# Side-chain replacements in a minibinder for a fungal aldolase-family protein

The target was a class II aldolase/adducin N-terminal domain-containing protein from leotiomyceta.

Target sequence: MSRPANAAGFQIHGVLHKLYPHVNAACHTHSKYGKAWSTFAKPLDMINQDVTMFHNEAQAVYPEFGGVVLEEEESHRLGNSLGPNGKLLILRNHGLLTVGQTVDEAAYLFTLAEKSCEIQLQVDAAAAGGLEKKIIEPDAAAYTFKMTSDPEALYHEFQPDYEAELELSNGGFLR

Starting binder sequence: MLIIYVWRNGKTYEFVLDDDGRASVRILDSDDPDAEAMIIALYVDDERVVFRLSRDGEVRARIR

All structures and binding outcomes here are computer predictions, not laboratory measurements.

## The binder's first strand and its surroundings

The first trial, L2V, was predicted to improve binding. In the binder's first strand, leucine had rested against target T29, and the shorter valine did the same. Binder V44 now reached T29 too, while binder M1 lost its backbone hydrogen bond to that residue and binder R48 lost a salt bridge to target D161. Valine suits strands and may have left more room around T29. This became the working design.

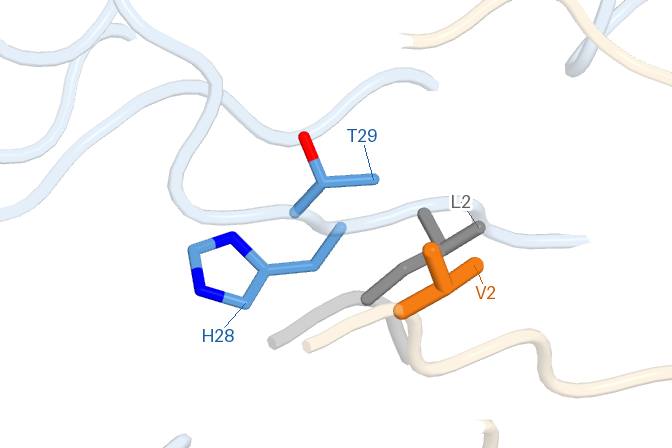
L2V beside target H28 and T29, with the old side chain in gray, the new one in orange and the target's residues in blue. In every panel, a dashed line is a polar contact in that particular model; only those that persist from model to model count as bonds in the text.

R26E left predicted affinity about the same. The arginine, in the binder's third strand, had made no steady contact with the target. Glutamate formed a salt bridge with target R3, and binder R48 paired with target E165. Such pairs may earn little when water competes for both charges. The working design kept R26.

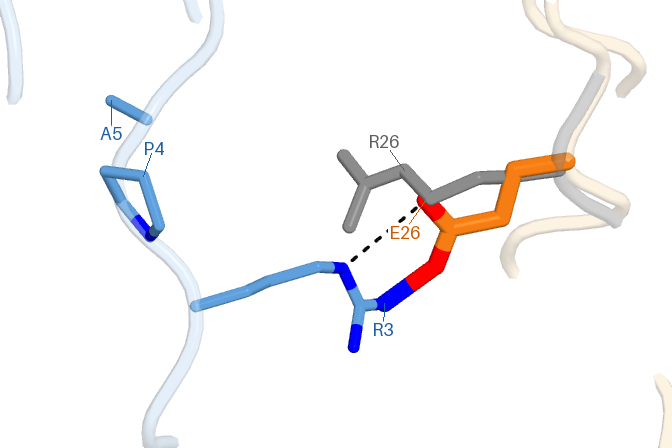
R26E with target R3, P4 and A5.

V6L+V44W brought a large predicted loss. Binder V6 had packed against target V103, whereas leucine only grazed V103, N24 and A25. In the fourth strand, tryptophan kept V44's contacts with target T29 and S31, adding a hydrogen bond to T29 and packing on F110. But the binder shifted, its I4 left target C27, and its D45 left target S31 and K32. The extra bulk may have unseated it, though neither replacement could be blamed alone. Both were dropped.

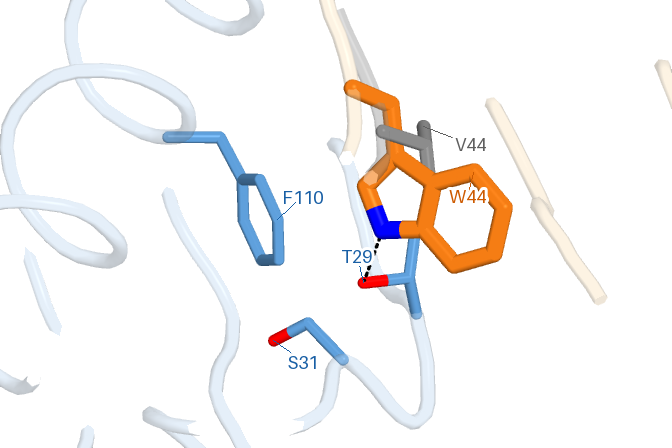
V44W with target T29, S31 and F110.

Y5L+D46V ranked worse. Binder Y5 had packed against target H13 and A26 and hydrogen-bonded to the backbone of F10. Leucine kept the H13 contact and a backbone bond to A26 but lost the rest. In the loop after the fourth strand, D46 had only brushed target K115, and valine found no steady partner. The binder moved, losing contacts made by its V44 and D45. The missing tyrosine was a plausible but unproven cause, and the pair was discarded.

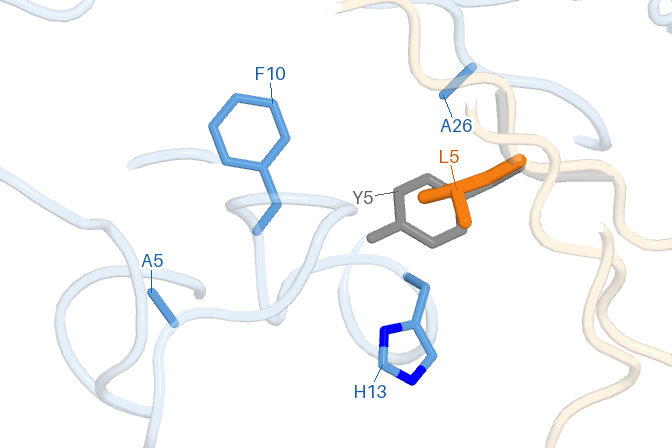
Y5L with target A5, F10, H13 and A26.

Y5F+V44S was predicted to impair binding severely, and no reliable bound arrangement emerged. Phenylalanine lacks the hydroxyl that tyrosine could offer the backbone of target F10, while serine has less nonpolar surface than valine to lay against target T29 and S31. Either change could have mattered, and neither was kept.

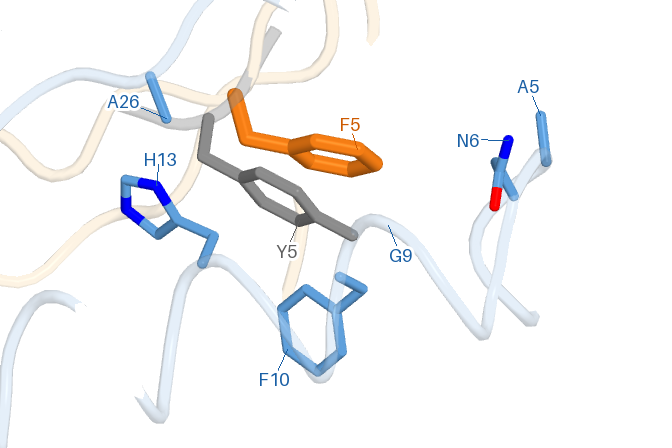
Y5F with target residues including G9, F10, H13 and A26.

## The loop beside target K32 and E114

D45E made no appreciable difference to predicted binding. Binder D45 had packed against target S31 and hydrogen-bonded to the backbone of K32, with its negative charge close to that of target E114. Glutamate preserved both contacts and added packing on K32, while binder V44 lost touch with target T29. A longer acid apparently offered no net advantage, so aspartate stayed.

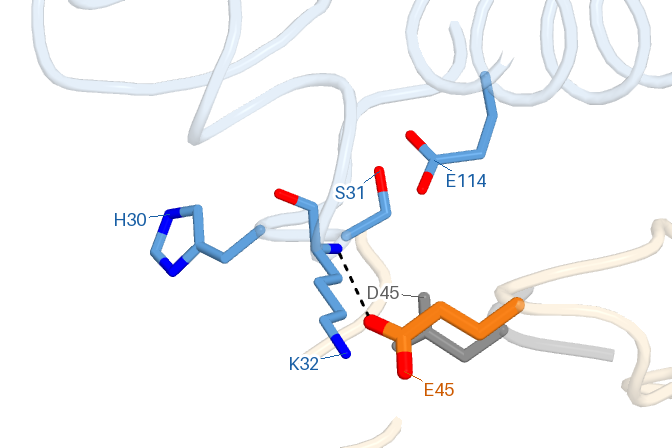
D45E with target H30, S31, K32 and E114.

With D45G, predicted affinity was higher. Glycine gave up the contacts with target S31 and K32, but it removed the acid next to target E114 and bonded to that residue through its backbone. Binder Y43 gained packing on target K115, and binder D46 both packed against and hydrogen-bonded to target Y33. Relief of repulsion and a more pliable backbone may both have helped the loop settle. G45 joined the working design.

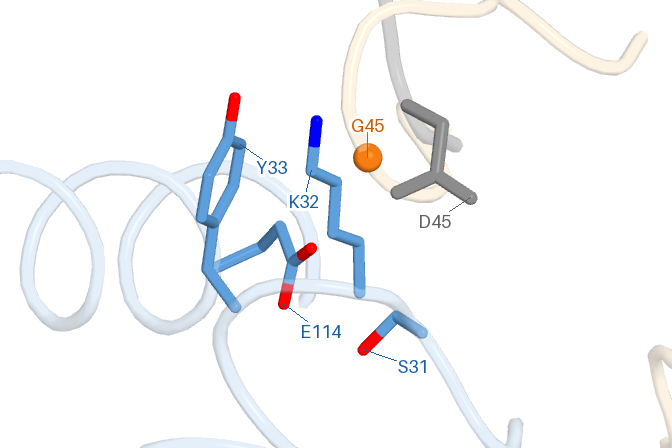
D45G with target S31, K32, Y33 and E114.

G45R+I63F was a far poorer predicted binder. Arginine might seem a natural partner for target E114, yet it made no steady contact, and glycine's backbone bond disappeared. Also lost were the contacts of binder Y43 with target K115, V44 with T29, and the hydrogen bond from D46 to Y33. Position 63, in the sixth strand, had no lasting target contact with either side chain. The losses clustered around the loop, pointing toward arginine, although an effect of phenylalanine on the fold could not be excluded. The pair was set aside.

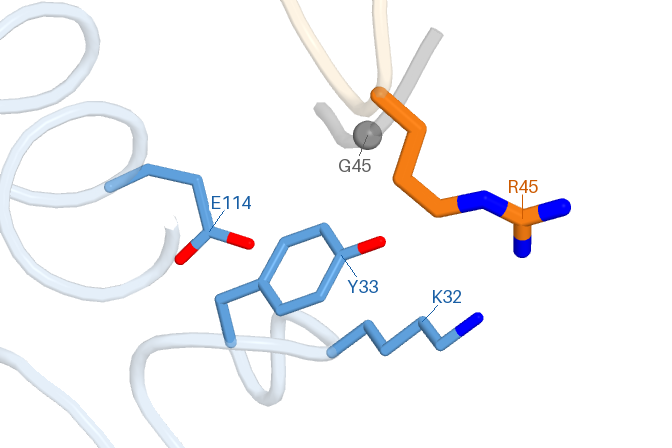
G45R with target K32, Y33 and E114.

## Across the face from target V103 to K115

V6Q ranked far worse, and the binder could no longer be placed with confidence. Valine had given target V103 a compact, nonpolar partner. Glutamine is longer and polar, and burying its amide there would probably cost hydrogen bonds to water. Together with the earlier leucine variant, this suggested a site suited to a small hydrophobic side chain. V6 remained.

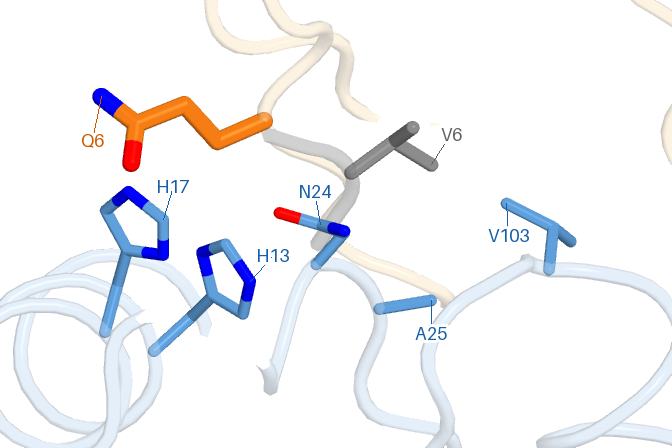
V6Q with target H13, H17, N24, A25 and V103.

Y43F+A61V gave a predicted gain. In the fourth strand, phenylalanine retained tyrosine's packing on target T111 and K115 and its backbone bond to T111, so the hydroxyl appeared dispensable. Position 61, in the sixth strand, made no steady target contact before or after. Elsewhere, binder M1 formed a backbone bond with target H30, binder Y5 packed on target G9, and binder L28 on target F10. Valine may have firmed up the binder's sheet, but the credit could not be divided. Both replacements entered the working design.

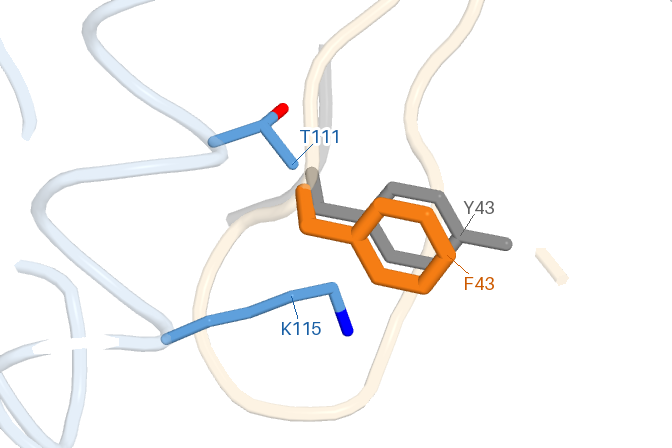
Y43F with target T111 and K115.

G45A was predicted to impair binding. Alanine only skimmed target K32 and E114 and lost the backbone bond to E114. The binder shifted and gained a salt bridge from its R48 to target E165, but binder L28 left target F10, F43 left K115, and D46 lost its hydrogen bond to Y33. Since alanine is also uncharged, glycine's advantage probably involved its tiny size or backbone freedom as well. Glycine stayed.

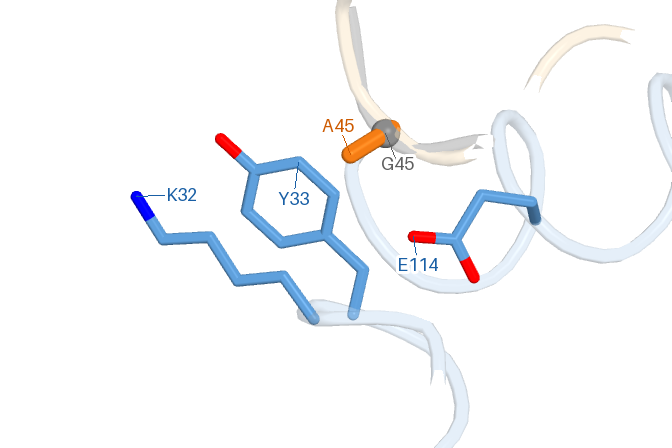
G45A with target K32, Y33 and E114.

A41W lowered predicted affinity sharply. This fourth-strand alanine had made only glancing contact with target A107 and P160, and tryptophan did no more with A107 and Y162. Meanwhile the same contacts of binder L28, F43 and D46 vanished as in the previous trial. The large ring seemed to disturb the fit without finding a pocket, and it was rejected.

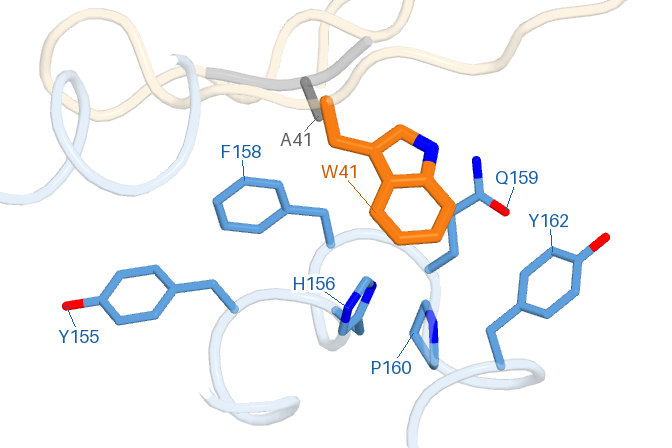
A41W with target residues including F158, Q159, P160 and Y162.

I4L produced a large predicted loss. Both isomers packed against target C27 from the first strand, but with leucine the binder sat differently. Binder Y5, W7 and I39 picked up target A26, L16 and E165, respectively, while Y5 lost G9, L28 lost F10 and L42 lost F110. Isoleucine branches closer to the backbone and favors strands, which may have held the binder in a better position. The working design kept I4.

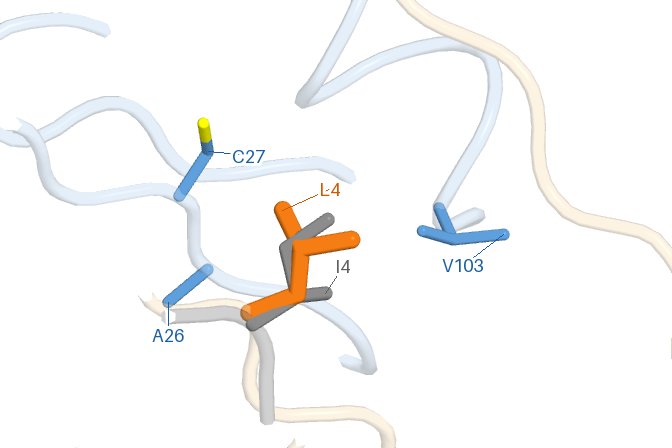
I4L with target A26, C27 and V103.

F43R ranked about level with the working design. Arginine kept the backbone bond to target T111 and the packing on T111 and K115, and added contact with E114 and a salt bridge to E118. Binder V50 also reached target E165. Arginine's long hydrocarbon stem could apparently stand in for the ring, but the added contacts brought no net predicted benefit. F43 was retained.

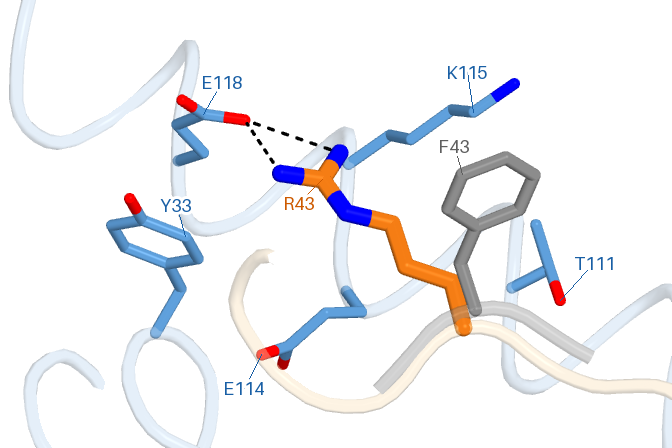
F43R with target Y33, T111, E114, K115 and E118.

## Near the target's N- and C-termini

D29F was a poorer predicted binder. The aspartate, in a loop after the third strand, had no steady target partner. Phenylalanine packed against target R3 and F10, and the binder shifted. The new contacts did not explain the loss, though the shift or the removal of a loop-friendly aspartate might have. D29 stayed.

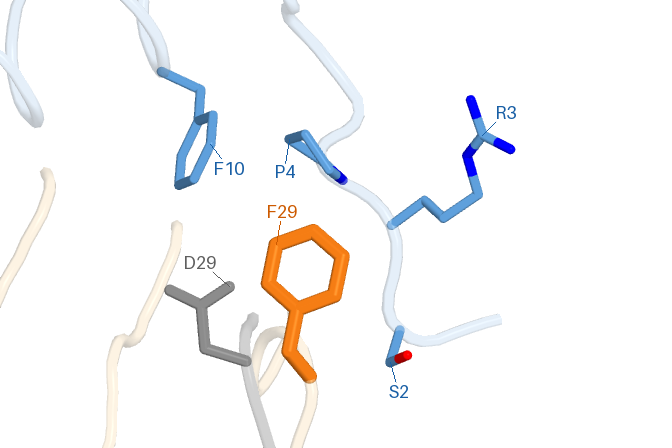
D29F with target S2, R3, P4 and F10.

R62Y left predicted binding essentially unchanged. Neither arginine nor tyrosine made steady contact with the target from this sixth-strand position, which fit the neutral result. The replacement was not adopted.

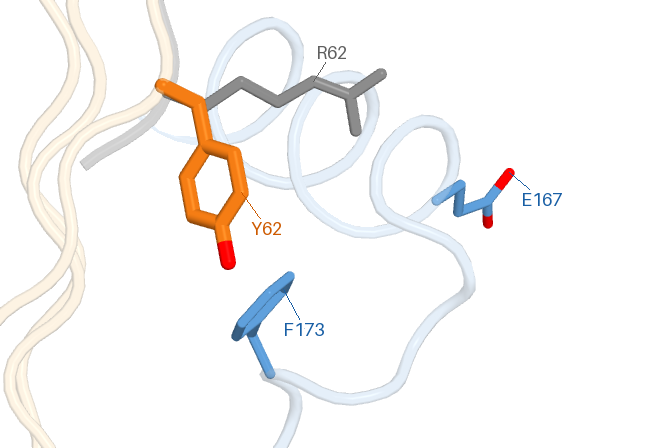
R62Y with target E167 and F173.

## The complete interface

The best design carried L2V+Y43F+D45G+A61V. It ranked far better than the starting binder, and its interface was predicted with confidence.

Final binder sequence: MVIIYVWRNGKTYEFVLDDDGRASVRILDSDDPDAEAMIIALFVGDERVVFRLSRDGEVRVRIR

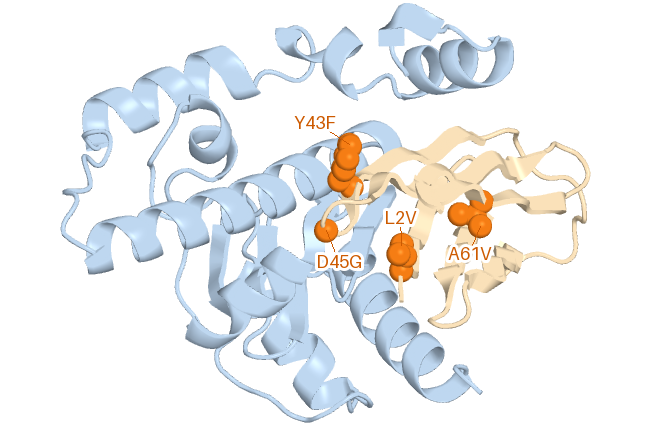
The whole final complex, with the target in pale blue, the binder in pale orange and the side chains that differ from the start as orange spheres.

The predictions favor a binder that lays its first strand along the target's, with backbone bonds from binder M1, I3, Y5 and W7 to target H30, H28, A26 and N24. They favor compact, beta-branched side chains in between: V2 against target T29, I4 against C27 and V6 against V103. Binder W7 covers target H13, H17 and V23 through A25, although it was never varied. Tyrosine looks the safest choice at binder position 5, where it packs on target G9 and H13 and bonds to the backbone of F10, though it was only replaced alongside other changes.

On the fourth strand, the modelled interface rests on nonpolar side chains, with binder I40 against target V103, L42 against C27, A107 and F110, and V44 against T29 and S31. Binder position 43 accepts a ring or a long arginine over target T111 and K115. The predictions favor glycine at binder position 45, whose backbone bonds to target E114 while neighboring D46 engages target K32 and Y33.

They argue against a bulky residue at binder position 41, a long polar one at 6, leucine at 4, an aromatic ring at 29 and even a methyl group at 45. Extra salt bridges to target R3 or E118 brought no predicted gain, so the main priority is to preserve the close fit of the binder's two contact strands and the loop beside target E114.